Shaping a minibinder against the phosphatase KdsC

An exposed strand edge poses a mixed chemical problem. Its backbone offers hydrogen bonds that demand precise alignment, while the side chains around it can range from oily rings to charged groups that are comfortable in water. Such a site is presented here by 3-deoxy-D-manno-octulosonate 8-phosphate phosphatase KdsC from Candidatus Cloacimonadota, and its partner is a minibinder of 93 residues. All structures, and all judgments of whether a substitution strengthens, weakens or preserves binding, are computed rather than measured.

Target sequence: MMYNKKALTKPIKRLVPWNDIKLMVFDCDGVLTDGRFIYGSTNLELKHFHGHDGLGFKLLQKTDIIISVISGRGSEALERRCKDLNITYLFQNVANKLQCLDNLLKELNLIYTNVAYMGDDWNDVPVMQKVAFSAAPADAQPDVAKIVDWVSEFKGGQGAARDMINYVLTRKGIYEKTVLAYLDSIG

Starting binder sequence: GPLTLRDAVRALQAAARRHGLPIYILAQDPDAEERAAGINFVIDIDPDDGARRLSARARRVLRRVLRRARRRRATNSILVRLDGEPAATLRRR

Structure prediction before any mutation:
């Protein structure tokens, strides 16, 4: 179990109030998946999720950090994934992600300084500009990657969400104790 | 103060913990028909133990929580479904 001292000393372009982050929000397509769509012969749409991200969400479940997924598209696959991971706050078919998040924050009694967000494309930018910490996968749209506070070394659907989770938990100083809490819950 | 989505979710979670109910709780956006009917959020509750439906005990406990929640003014209208079927609407007033 490793505390990443390098992550604590690496500068980002602006100050982030890590201890105030209480909500982590993820886009789905291009973040939890590689952004590709798989269609079947009958209204079936498949999504290819990564197991490393799943464990990352289980780690977050051992903390007081709330998890939300906000997707411009909708699918039964994402709904099933969220239920399997016990992710309570899922918003699909969202045209205006900023308005969706604004409404959610009011309902959670939180503010934008409480939020870390991972997205990959232009429709994520209005949210990215307001949250305390914005992140993107390695293969995000290049102009969007220039806007965010932090870019993962991993691609969407290949561990980018997990990487961000590890990073935030490390910057909050709770990564090791969270892993221990998870291990205790399965032992 | 008025009942928020978080308050509703927390009340349902607390009841599940207290009574040992194996349930999933999911908060979502409404579909087009639900939105047209004035619904702002949907809470879906389903079994977490492989069962096809919530047990009668789970439904009784959850309905009791929902009856108490319905007496409060909500910040947004919330449709609660049990096993995919409408069970309560928590109204913005």
């Amino acid at each position: 179990m490793m505390y990443n001292k390098k992550a604590l000393t690496k500068p980002i372009k602006r100050l982030v109030p890590w201890n105030d982050i209480k909500l982590m929000v993820f886009d789905c397509d291009g973040v939890l998946t590689d952004g590709r769509f798989i269609y079947g012969s009958t209204n079936l749409e498949l999504k290819h999720f990564h197991g490393h991200d799943g464990l990352g969400f289980k780690l977050l479940q051992k903390t007081d950090i709330i998890i939300s997924v906000i997707s411009g598209r909708g699918s039964e696959a994402l709904e099933r994934r969220c239920k399997d991971l016990n992710i309570t706050y899922l918003f699909q078919n969202v045209a205006n992600k900023l308005q969706c998040l604004d409404n959610l924050l009011k309902e959670l009694n939180l503010i934008y300084t409480n939020v870390a967000y991972m997205g990959d494309d232009w429709n994520d930018v209005p949210v990215m500009q307001k949250v305390a910490f914005s992140a993107a996968p390695a293969d995000a749209q290049p102009d969007v990657a220039k806007i965010v506070d932090w870019v993962s070394e991993f691609k969407g659907g290949q561990g980018a969400a997990r990487d961000m989770i590890n990073y935030v938990l490390t910057r909050k100083g709770i990564y090791e104790k969270t892993v221990l809490a998870y291990l205790d819950s399965i032992g | 103060g008025p009942l928020t989505l978080r308050d509703a979710v927390r009340a349902l979670q607390a009841a599940a913990r207290r009574h040992g109910l194996p349930i999933y709780i999911l908060a979502q956006d409404p579909d087009a028909e639900e939105r047209a009917a004035g619904i702002n959020f949907v809470i879906d509750i389903d079994p977490d133990d492989g069962a096809r439906r919530l047990s009668a005990r789970a439904r009784r406990v959850l309905r009791r929580v929902l009856r108490r929640a319905r007496r409060r003014r909500a910040t947004n209208s919330i449709l609660v479904r049990l096993d995919g079927e409408p069970a309560a609407t928590l109204r913005r007033r």

In the starting model, the binder's first strand pairs with the target through backbone hydrogen bonds from binder A27 to target T88 and L90. The binder's first helix lies against target T88, Y89, E107 and L108. Each candidate in this ranked series is compared with the working design, meaning the best so far, which at first is the starting sequence. All substitutions are in the binder.

Is the F41Y candidate predicted to bind the target better or worse than the working design?

Result: Far worse, so F41 stays. This phenylalanine on the binder's second strand rests against target F91 and E107, whereas the tyrosine version cannot be placed on the target with confidence. Tyrosine adds only a hydroxyl, which suggests that the site lacks either room or a hydrogen-bond partner for it.

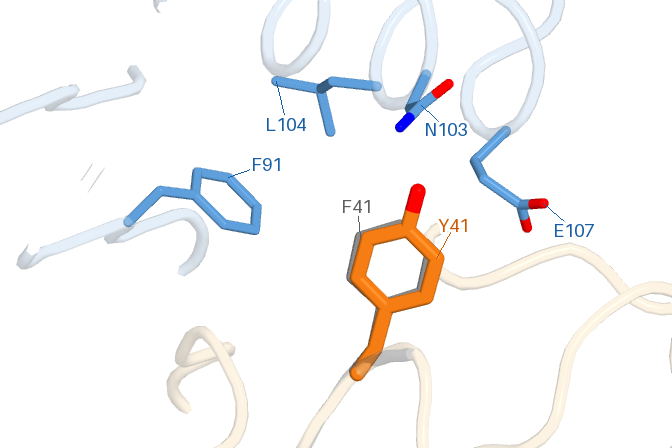
F41Y laid onto the earlier pose, with the old side chain gray, the new one orange, and target F91, N103, L104 and E107 blue. Here and below, any dashes link polar atoms that lie close in one sampled model; a bond that most other predictions lack is treated as absent in the text.

Is D46W bad news for predicted binding?

Result: Yes, modelled binding suffers greatly, and the substitution is dropped. D46, also on the second strand, forms a salt bridge with target K83. Tryptophan replaces that small acid with a large neutral ring, and no reliable complex emerges. Bulk or the loss of a polar partner for the lysine may contribute.

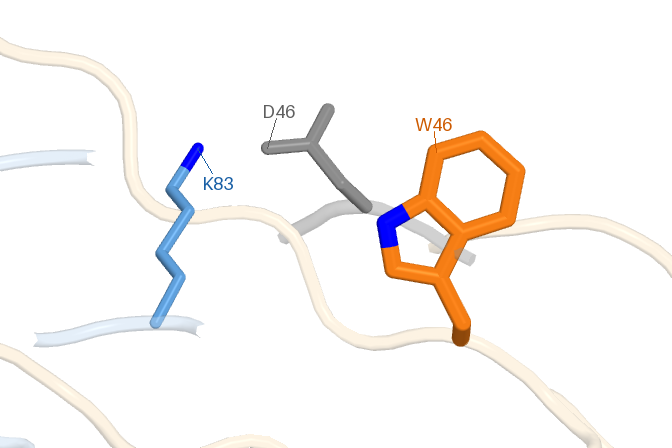
D46W laid onto the earlier pose beside target K83.

How does D46E look for computed binding?

Result: Poor; predicted binding deteriorates sharply, and D46 remains. Glutamate keeps the charge that pairs with target K83 and adds just one methylene, yet the binder's placement becomes uncertain. The contacts do not explain so large a loss.

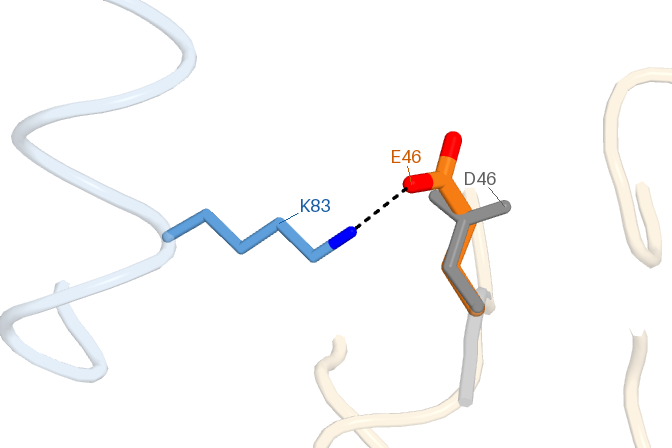
D46E shown with target K83.

Would L26V be expected to bind better or worse than the working design?

Result: Far worse, so leucine is retained. From the first strand, L26 reaches target E79, K83, T88 and L90. The valine candidate has no dependable bound arrangement. Valine is shorter and branches at the beta carbon, right beside the backbone, so it may be the wrong shape to cover this patch.

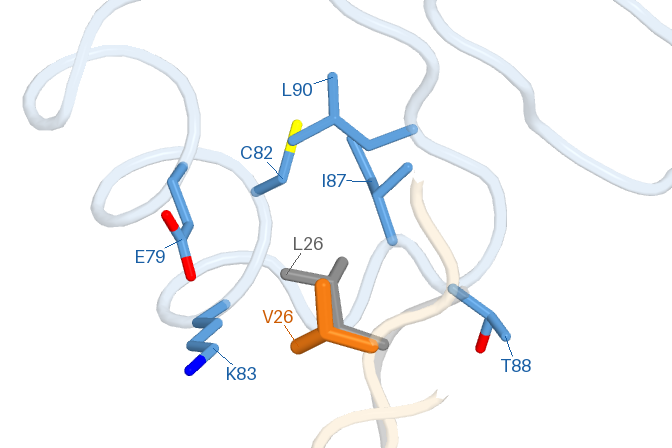
L26V laid onto the earlier pose among target E79, C82, K83, I87, T88 and L90.

Does N76A spell trouble for modelled binding?

Result: Yes, predicted binding falls steeply, and N76 is kept. This loop asparagine hydrogen-bonds to target E107. Alanine's methyl group cannot donate to a carboxylate, and losing that bond plausibly explains why the model no longer settles on a convincing complex.

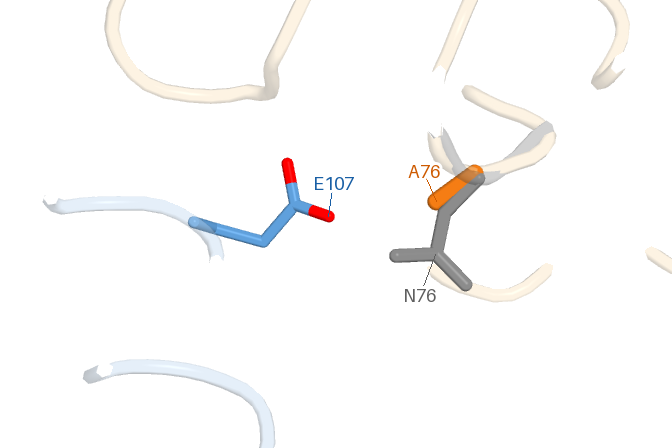
N76A laid onto the earlier pose next to target E107.

What is the predicted outlook for binding with D29L?

Result: Promising: computed binding improves greatly, and this becomes the working design. Position 29 lies in the loop after the first strand and touches target F91 both before and after. The likely difference is the quality of that contact. Aspartate is costly to pull away from water, while leucine gives the aromatic ring a nonpolar neighbour.

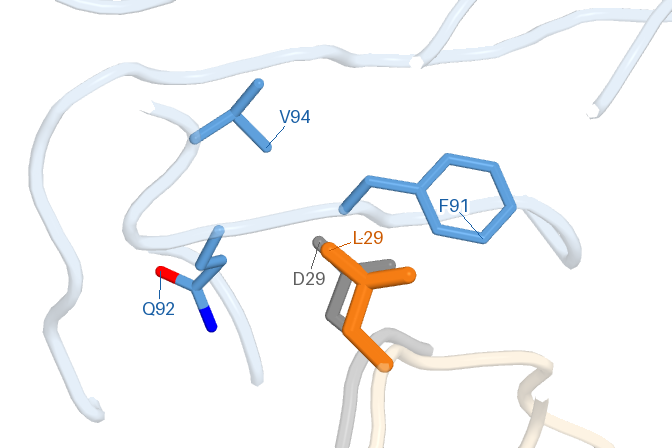
D29L shown with target F91, Q92 and V94.

Is L26I predicted to bind better or worse than the working design, which now carries L29?

Result: Far worse, and L26 stays. Isoleucine keeps the contact with target K83 and picks up target C82, but gives up target E79, T88 and L90. Leucine and isoleucine have the same atoms, so shape is the probable cause. Like valine, isoleucine branches beside the backbone.

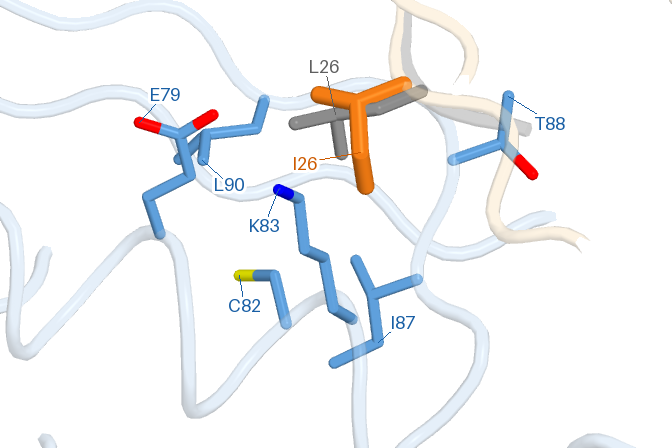
L26I among target E79, C82, K83, I87, T88 and L90.

Is Q28R bad news for computed binding?

Result: No, good news: predicted binding rises, and R28 is carried forward. Glutamine at this first-strand position only grazes target E79, L90, F91 and Q92, and arginine merely brushes target L90 and F91. The added positive charge might complement nearby target E79, but no salt bridge appears and the contacts leave the gain unexplained.

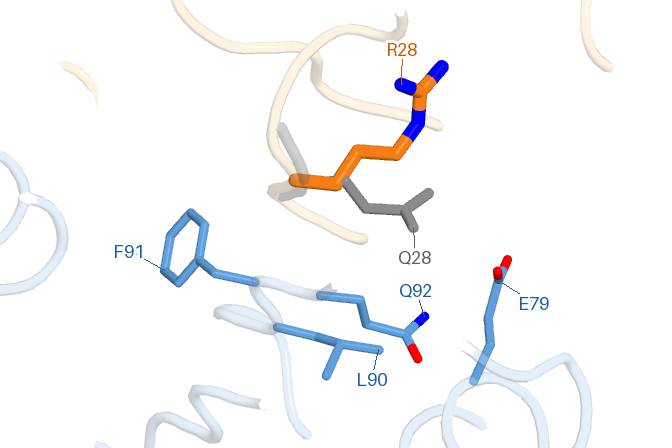
Q28R shown with target E79, L90, F91 and Q92.

How does D46T look for modelled binding?

Result: Promising: predicted binding improves, and T46 joins L29 and R28 in the working design. By this stage D46 has no stable contact with the target, despite its salt bridge in the starting model. Threonine forms a hydrogen bond to target K83. It may also help by removing a negative charge from a strand that runs near target E79.

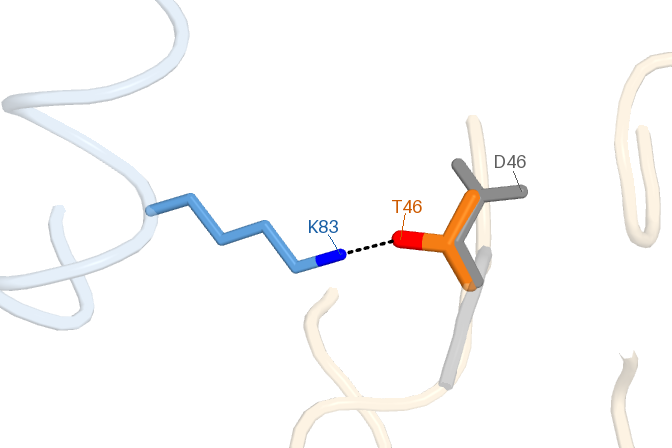
D46T beside target K83.

Would A27H be expected to bind better or worse than the working design?

Result: Far worse, so alanine remains. A27 makes the backbone hydrogen bonds to target T88 and L90 and sits against target Y89. With histidine, no trustworthy binding arrangement is found. The ring probably needs more room than the paired strands allow, which would let a side chain disrupt bonds made by the backbone.

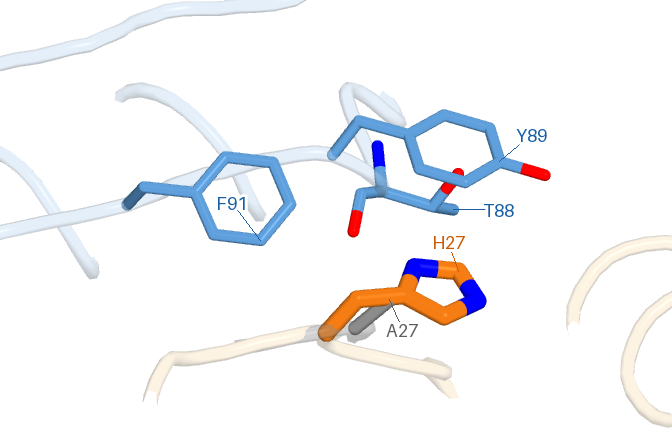
A27H shown with target T88, Y89 and F91.

Does F41A hurt predicted binding?

Result: Yes, computed binding suffers badly, and F41 is retained. The phenyl ring lies against target F91 and E107, while alanine holds no lasting contact. Taken with F41Y, this suggests a space that needs filling by a ring without a polar tip.

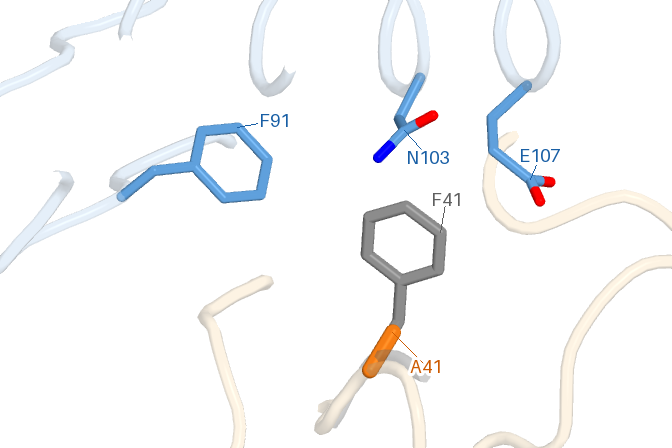
F41A shown with target F91, N103 and E107.

How does binding fare in the model with T4K?

Result: Unremarkably, with predicted binding about unchanged, so T4 stays. Just before the first helix, threonine touches target E107 and hydrogen-bonds to its backbone. Lysine still touches that residue but bonds instead to target N109 and the backbone of target K106. The exchange of polar contacts appears to be roughly even.

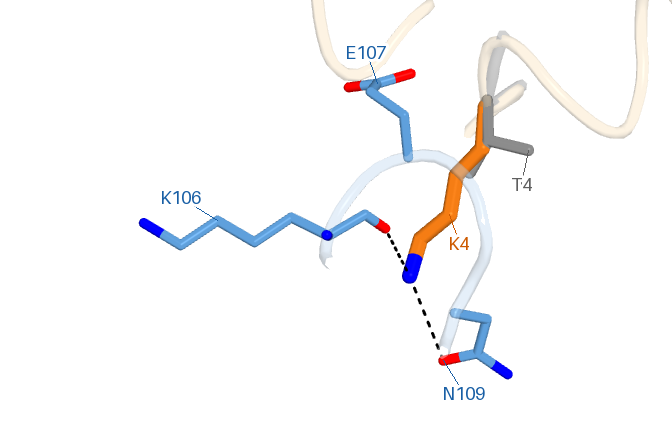
T4K beside target K106, E107 and N109.

Is L26M predicted to bind better or worse than the working design?

Result: Neither; about the same, and leucine is kept. In the current model L26 rests on target E79 and L90, and methionine does likewise. Both side chains are unbranched at the beta carbon, supporting the idea that valine and isoleucine fare poorly because of where they branch.

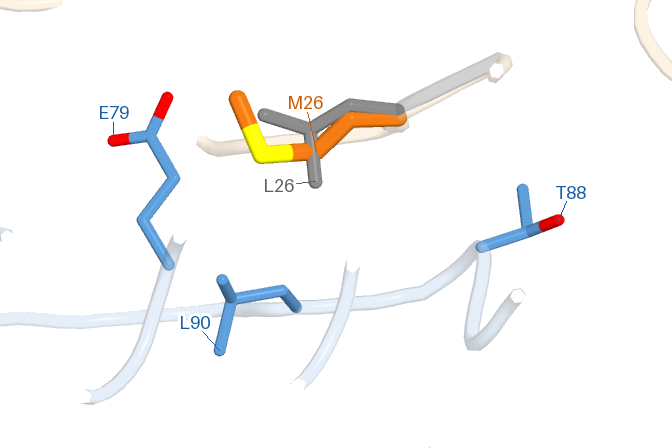
L26M shown with target E79, T88 and L90.

Is R52E bad news for modelled binding?

Result: No, it is neutral news: predicted binding is about level, and R52 remains. Neither arginine nor glutamate at this loop position engages the target in a sustained way. Even a charge reversal seems to matter little away from the interface.

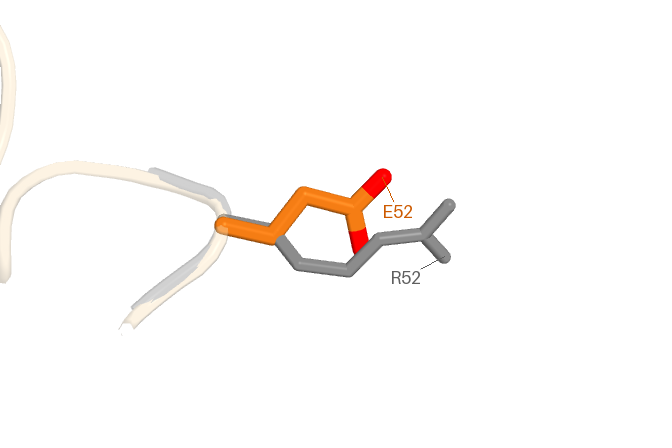
R52E, with no target residue near enough to be drawn.

How does T46E look for computed binding?

Result: Unremarkable, with predicted binding much the same, so T46 stays. Threonine's hydrogen bond to target K83 gives way to a salt bridge and packing against that lysine. Glutamate also comes close to target E79, and repulsion there may cancel the benefit. The same glutamate is very damaging in the starting design, so its effect evidently depends on the rest of the binder.

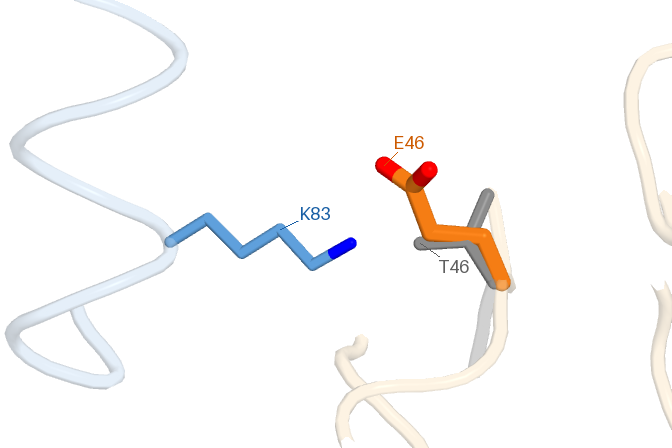
T46E beside target K83.

Would R28Y be expected to bind better or worse than the working design?

Result: Worse, and R28 is kept. Both residues make only glancing contact with target L90 and F91, so the contacts offer no explanation. Arginine outranks both glutamine and tyrosine here, which is consistent with a benefit from positive charge but does not prove one.

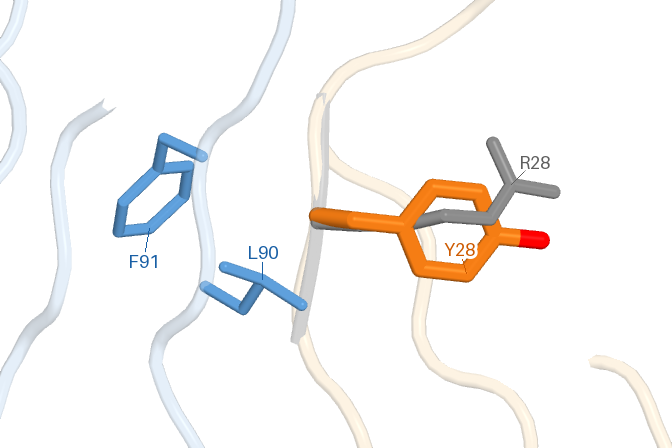
R28Y shown with target L90 and F91.

Does L5Y spell trouble for predicted binding?

Result: Yes, modelled binding suffers severely, and L5 stays. In the first helix, leucine nestles against target Y89 and E107, and its backbone hydrogen-bonds to the latter. Tyrosine keeps these contacts and also reaches target F91. Meanwhile binder F41 loses target F91 and meets target N103, and target T88 packs against binder A27 in place of binder V9. The larger ring seems to win its new contact by displacing more useful ones.

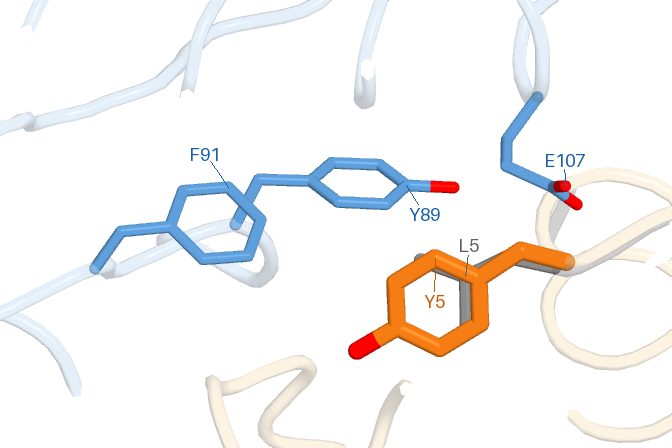
L5Y shown with target Y89, F91 and E107.

The best design of the series is D29L/Q28R/D46T. It is predicted to bind far better than the start, and its interface is modelled with confidence.

Final binder sequence: GPLTLRDAVRALQAAARRHGLPIYILARLPDAEERAAGINFVIDITPDDGARRLSARARRVLRRVLRRARRRRATNSILVRLDGEPAATLRRR

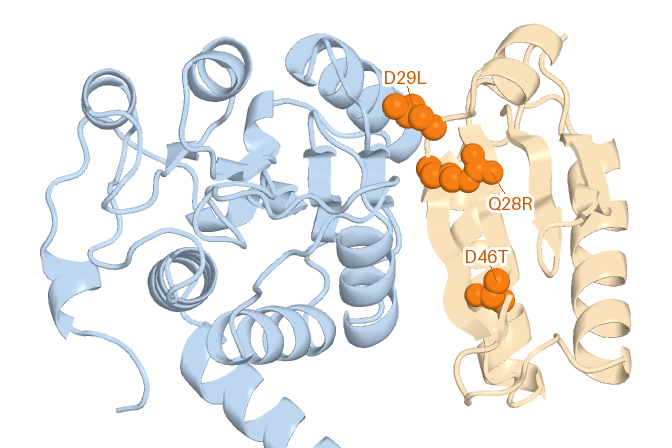
The whole final complex, with the target pale blue, the binder pale orange, and the side chains of D29L/Q28R/D46T as orange spheres.

The predictions favor a binder that pairs a strand with target T88 and L90 and surrounds that pairing with closely fitted nonpolar side chains. On the binder, that means a small alanine at 27, leucine or methionine at 26, and leucine at 5 against target Y89. Target F91 is best served by binder phenylalanine at 41 and leucine at 29.

Around this core, the predictions favor hydrogen-bond partners for the target's charges: binder N76 for target E107, and binder T46 for target K83, with glutamate a comparable choice once binder L29 and R28 are present. Arginine is preferred at binder position 28 for uncertain reasons, while positions 4 and 52 tolerate the substitutions tried. The choices to avoid in the binder are beta-branching at 26, bulky rings at 5, 27, 28 or 46, aspartate at 29, a hydroxyl or a missing ring at 41, and loss of the hydrogen-bond donor at 76.